Interviewer: The target is a DUF3303 domain-containing protein from a Candidatus Bathyarchaeota archaeon: MRYIAFWELDMGDMAKVVEKMKTRKKRLKTVLPPHGIGGQPKGFTIFETDREQDLVDYVAHYGPELRIKVYPIWESSKTIAAWEAANK

The starting binder is a nanobody: QVQLVETGGGLVQPGGSLKLSCAASGSSVSKYFMGWYRQAPGKQRELVATMDLKDSTDSEDSVKGRFTISRDNAKNTVYLQMNSLKPEDTAVYYCNAEDYLNPGENYWGQGTQVTVSS

Predicted complex (target, then binder):
């Protein structure tokens, strides 16, 4: 399953977050590396995992300094195909 | 920038042991998440064991207690000690390095074949 994670932090916590990056579990398959949203201490990354526990571990590892919202994502063509099938 | 070369693969009987080596050049292994992955015929590459920058390890449940990742910084080498080998451990084993600041920037060795058969 593919996910987008939006993350943000207070700039005073940057050093703590960078230190935590050295010890995270390497279970997520990165699709797009962390990207900053310009002018703000927030950004996003895109990754894949098939295990709910990997999502739990990801969020728990960085808390409370990094606030993370994780959403499943998919190609819009899948939504269109489902709509077409339902409206035959 | 880091180059990785695996050695130590071979044929071994069930219940046997094998130690894989991953020699690194171009950069220090201490700067990366180091890891071992494997790929059996017709399957996707899967995580076996990883070591973070503070020497904490993580491993796939099927190999816990049997496989141990370790690092020798003086030799710039990472190891995988494999004990109690089973036929299902048969695969090509790959060494991996990932930059902790750039997740998804992975460097791979060419792999070494491990075959567990009687």

With each chain numbered sequentially, not by an antibody scheme, how does it sit?

Designer: It lies along a lysine- and arginine-rich stretch of the target, where a helix ending at T23 runs into a loop. The binder's CDR2 reaches from the target's E19 to R27, CDR3 meets M21, K22, R24, K26 and P34, and CDR1 contributes F33. Every structure and outcome here is computed, with each effect judged by how a prediction model rates the interface and nothing measured in a lab.

Interviewer: What does F33I do in CDR1?

Designer: The modelled interaction gets much stronger, and this variant becomes the running best. Phenylalanine lies against the target's K22 and R24, while isoleucine lies against R24 and K26. The binder's L47, D58 and D99 gain contacts with that loop, although its E98 loses a salt bridge to K26. The smaller, branched side chain may let the loop settle more snugly.

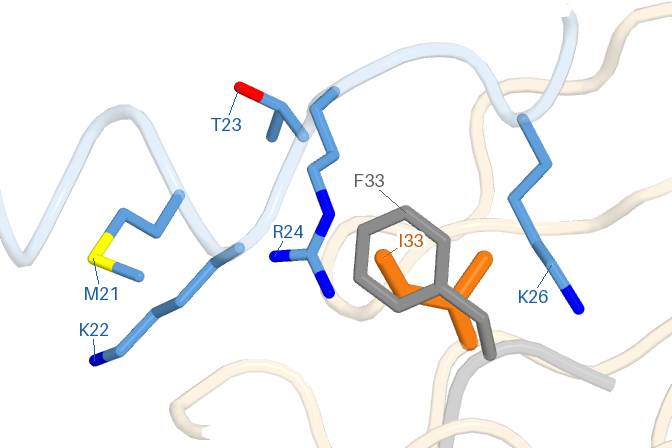
F33I beside target M21, K22, T23, R24 and K26, with the old side chain gray, the new one orange and target residues blue. The close-ups each come from a single predicted structure, whose polar contacts are dashed; the description keeps to bonds found in a majority of the models.

Interviewer: And G104D, in CDR3?

Designer: It ranks lower, so glycine stays. Glycine only grazes the target's T30, whereas aspartate rests against P33. The binder's neighboring P103 shifts from the target's M21 and R24 toward T30, and its L47 leaves K26. Adding a side chain here seems to disturb how CDR3 sits.

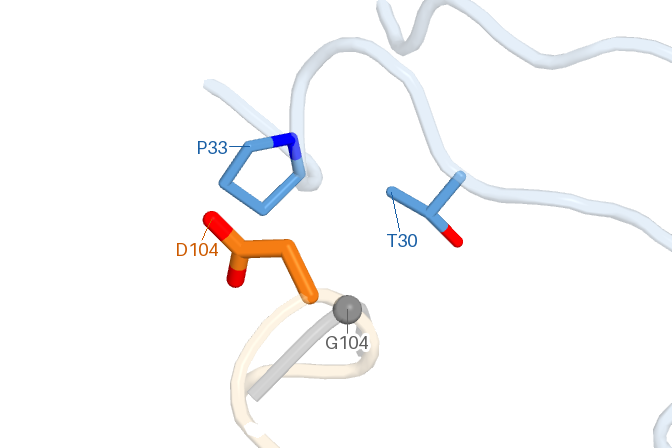
G104D with target T30 and P33.

Interviewer: What about D58P, S59H, Y100R and L101H together?

Designer: That variant is predicted to bind far worse and is dropped. In the running best, binder D58 and S59 hold the target's R27, Y100 covers M21 and K22, and L101 brushes V18 and M21. The model cannot place the variant reliably, so its contacts are unknown. Removing an acid and adding arginine near a positive surface could hurt, but no single replacement can be blamed.

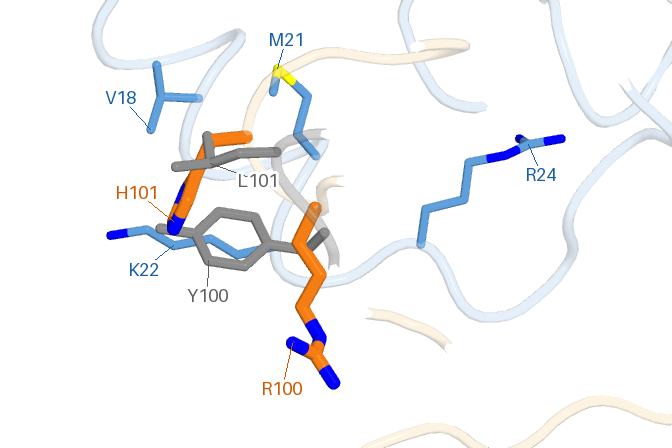
Y100R and L101H with target V18, M21, K22 and R24.

Interviewer: How does K54Y fare in CDR2?

Designer: Computed binding goes down, and lysine is kept. It forms a salt bridge with the target's E19 and touches T23. Tyrosine hydrogen-bonds to E19 and lies against E19, K22 and T23, while the binder's L47 loses K26. The added packing apparently cannot make up for the charge pair.

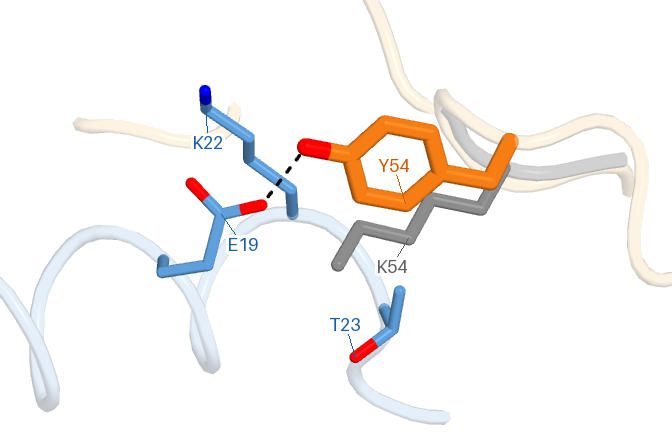
K54Y with target E19, K22 and T23.

Interviewer: Suppose I33H, T50D, K54R and L101K come together?

Designer: The combination is far inferior by the score and is set aside. Binder H33 still meets the target's R24 and K26, D50 still meets K26, R54 keeps the E19 bridge, and K101 grazes only M21. The binder's E98 regains its K26 bridge, but D58 leaves K25 and D99 loses its backbone bond to R24. Polar groups may suit the packing around K26 poorly, though these replacements cannot be separated here.

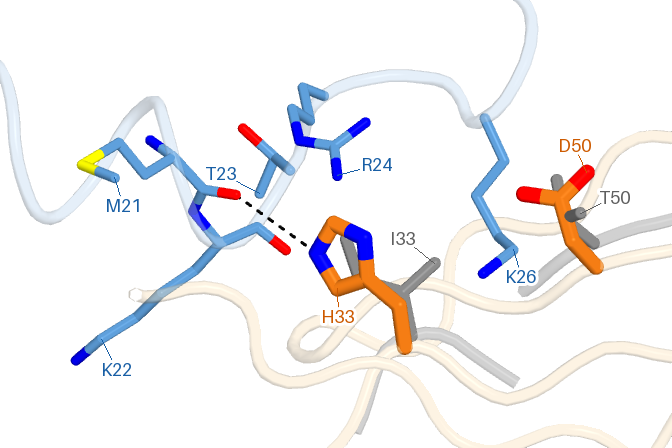
I33H and T50D with target M21, K22, T23, R24 and K26.

Interviewer: What happens with D52N in CDR2?

Designer: It ranks about the same, so the running best stands. Aspartate and the similarly shaped asparagine both rest against the target's T23. With no salt bridge to lose, the charge appears dispensable.

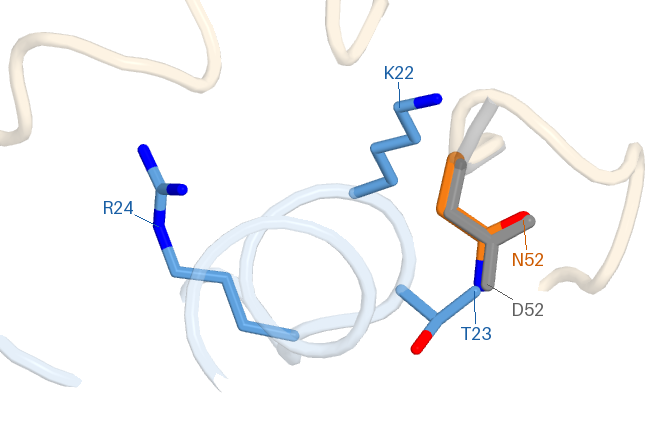
D52N with target K22, T23 and R24.

Interviewer: And D99L in CDR3?

Designer: This one is predicted to bind better and becomes the running best. Both residues hydrogen-bond to the target's R24 through their own backbone, so the contacts do not explain the gain. Leucine might favor a useful CDR3 shape, but that is conjecture.

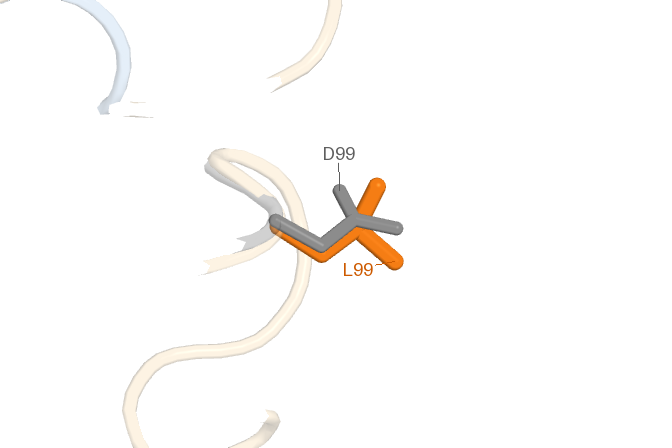
D99L, with no target residue close enough to be drawn.

Interviewer: Next door, what does Y100W do?

Designer: Computed binding holds level, and tyrosine stays. Both rings lie on the target's M21 and K22, with a backbone hydrogen bond to R24. The larger tryptophan also reaches V18, and the binder's Y37 and E98 gain contacts with K26, without any evident benefit.

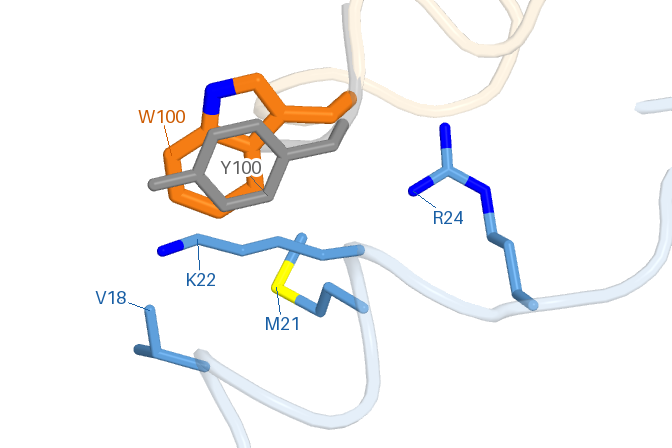
Y100W with target V18, M21, K22 and R24.

Interviewer: How about K54R by itself?

Designer: The modelled interaction is essentially unchanged, so it is not carried forward. Arginine keeps lysine's salt bridge to the target's E19 and its contact with T23, though it comes near the like-charged K22. Either positive side chain seems to serve.

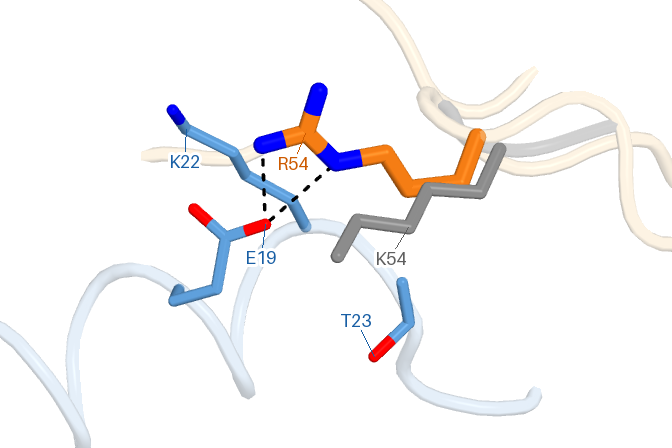
K54R with target E19, K22 and T23.

Interviewer: What comes of L53E in CDR2?

Designer: The modelled interaction gets weaker, and leucine remains. Glutamate preserves leucine's packing and backbone-to-backbone hydrogen bond with the target's K22, but brings negative charge near E19. The binder's K54 and E60 lose their salt bridges, and its Y100 leaves M21. Repulsion from E19 plausibly unsettles the fit.

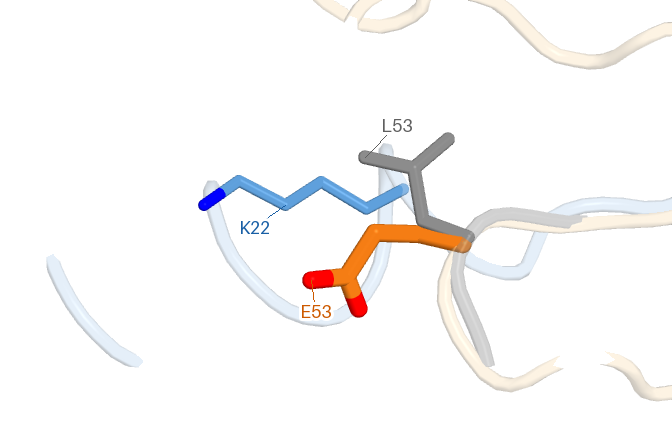
L53E with target K22.

Interviewer: And S59R, further along CDR2?

Designer: It is neither superior nor inferior by the score, so serine stays. Either residue bonds to the target's R27 through its backbone, which probably explains the tolerance for such different side chains.

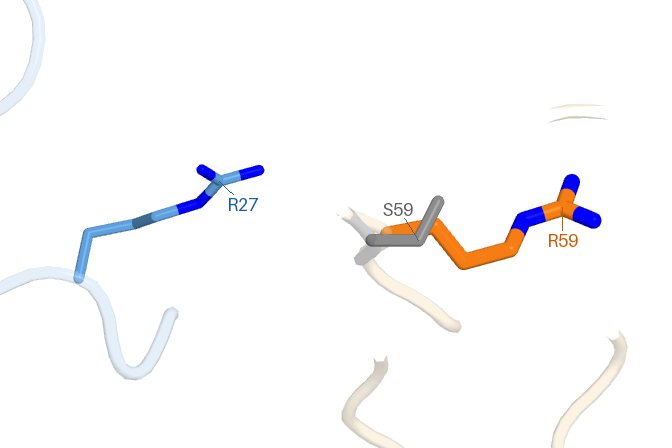
S59R with target R27.

Interviewer: What does G104D do now that the binder carries L99?

Designer: It ranks far lower and is discarded. Aspartate again replaces glycine's faint touch on the target's T30 with packing on P33, and the binder's P103 again leaves M21. Binder K54 gains packing on E19. The contacts do not show why the penalty is larger this time.

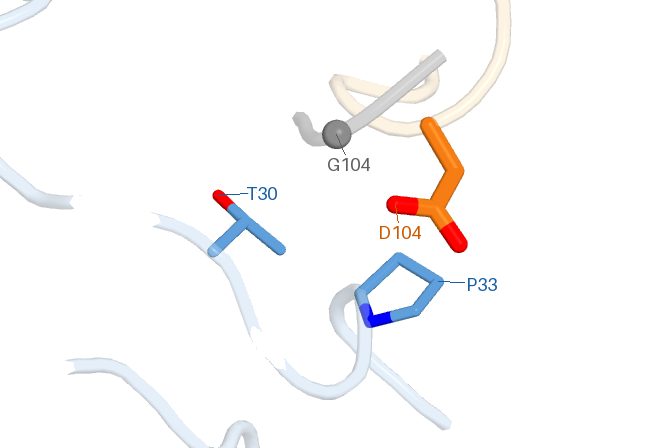
G104D with target T30 and P33.

Interviewer: How does L53Y compare with the running best?

Designer: Computed binding goes down sharply, so leucine is retained. Tyrosine hydrogen-bonds to the target's E19 and spreads over E19, K22 and T23, but the backbone-to-backbone bond with K22 disappears. The binder's K54 also leaves T23, and its Y100 leaves M21. The ring may be too bulky for the two backbones to meet.

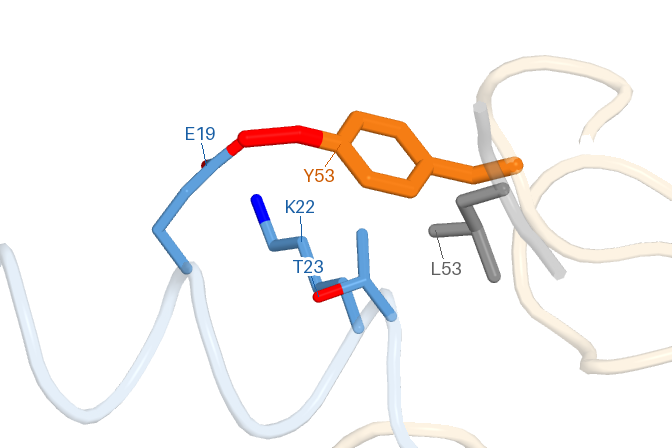
L53Y with target E19, K22 and T23.

Interviewer: What about E98D in CDR3?

Designer: It is predicted to bind much worse, and glutamate stays. Glutamate forms a salt bridge with the target's R24 and lies against K26. Aspartate keeps both contacts and adds a bridge to K26, so the contacts do not account for the drop. Being one carbon shorter, it might reach its partners only with strain.

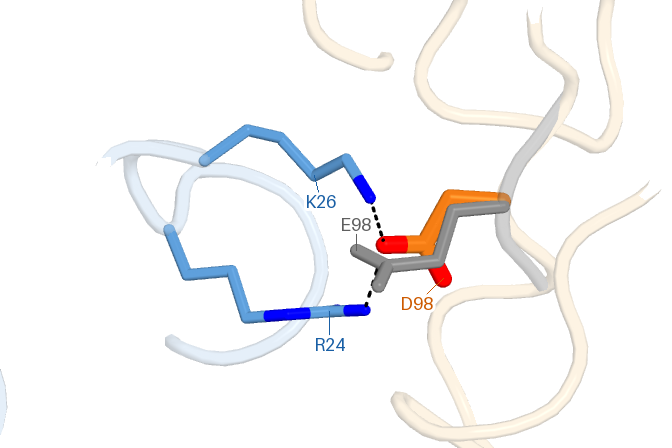
E98D with target R24 and K26.

Interviewer: And G104Q?

Designer: The modelled interaction gets far weaker, leaving the running best in place. Where glycine hardly meets the target, glutamine hydrogen-bonds to the backbone of T30 and V31 and rests on T30 and P33. Yet the binder's P103 leaves the target's M21, as it does with aspartate. Since glutamine is neutral, the likelier problem is losing glycine's small size or backbone freedom.

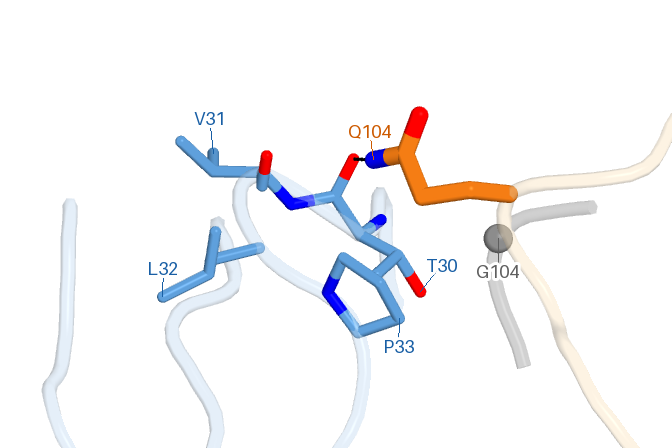
G104Q with target T30, V31, L32 and P33.

Interviewer: What is the effect of Y100H?

Designer: It is inferior by the score and is not kept. Histidine retains tyrosine's contact with the target's K22 and the backbone bond to R24, but loses M21. Tyrosine and tryptophan both cover that methionine, which suggests the site needs a larger, less polar ring.

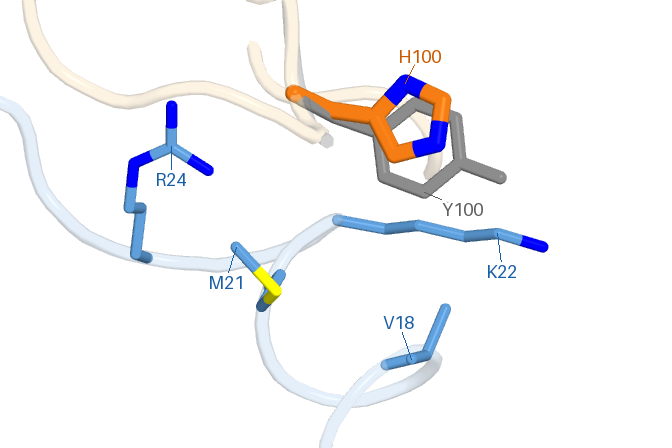
Y100H with target V18, M21, K22 and R24.

Interviewer: How do K31D, K54R, S56G and Y100W fare together?

Designer: The variant ranks higher and becomes the running best. Binder R54 keeps the bridge to the target's E19, and W100 extends the ring's packing to V18. Positions 31 in CDR1 and 56 in CDR2 have no lasting target contact before or after. K31D makes the binder more negative, which might suit this positive surface, and glycine might relax CDR2. However, neither is tested alone, and K54R and Y100W each make little difference singly, so the credit belongs to the set.

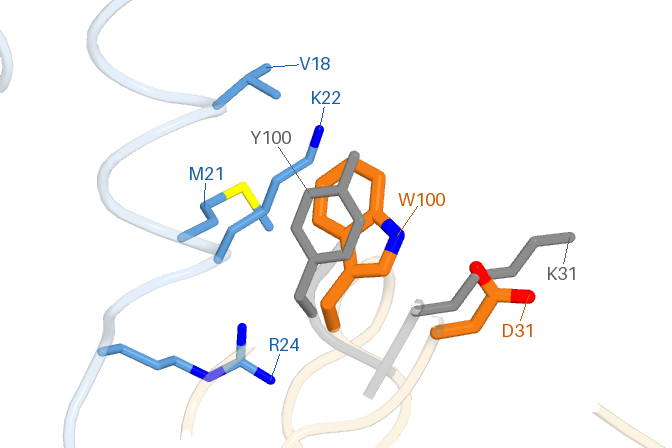
Y100W and K31D with target V18, M21, K22 and R24.

Interviewer: Which design is best overall?

Designer: That variant, carrying K31D, F33I, K54R, S56G, D99L and Y100W. It is predicted to bind far better than the start, with a confidently modelled interface. Its sequence is: QVQLVETGGGLVQPGGSLKLSCAASGSSVSDYIMGWYRQAPGKQRELVATMDLRDGTDSEDSVKGRFTISRDNAKNTVYLQMNSLKPEDTAVYYCNAELWLNPGENYWGQGTQVTVSS

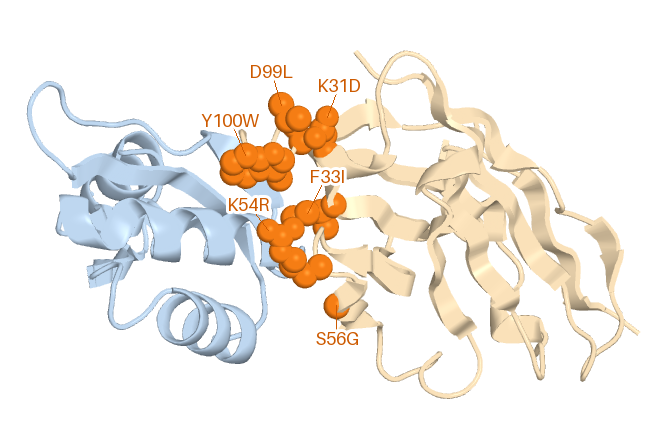
The whole final complex, with the target pale blue, the binder pale orange and side chains that differ from the start as orange spheres.

Interviewer: So what does this target want from a binder?

Designer: The predictions favor a close fit around its positive loop. On the binder, that means isoleucine rather than phenylalanine at 33, against the target's R24 and K26, with L47 and T50 also packing on K26 and N96 and N106 hydrogen-bonding to it. Binder acids meet the target's arginines: D58 and E60 pair with R27, and glutamate at 98 pairs with R24.

Along the target's helix, they favor binder leucine at 53 against K22, lysine or arginine at 54 for E19, and tyrosine or tryptophan at 100 over M21. Glycine at 104 appears to keep the binder's P103 on that methionine too. Leucine is preferred to aspartate at 99, while 52 and 59 tolerate the replacements tried.

They disfavor glutamate or tyrosine at 53, tyrosine at 54, aspartate at 98, histidine at 100, and aspartate or glutamine at 104. Several of those add a hydrogen bond or salt bridge and still rank lower, so a new contact is best weighed against the fit it may disturb.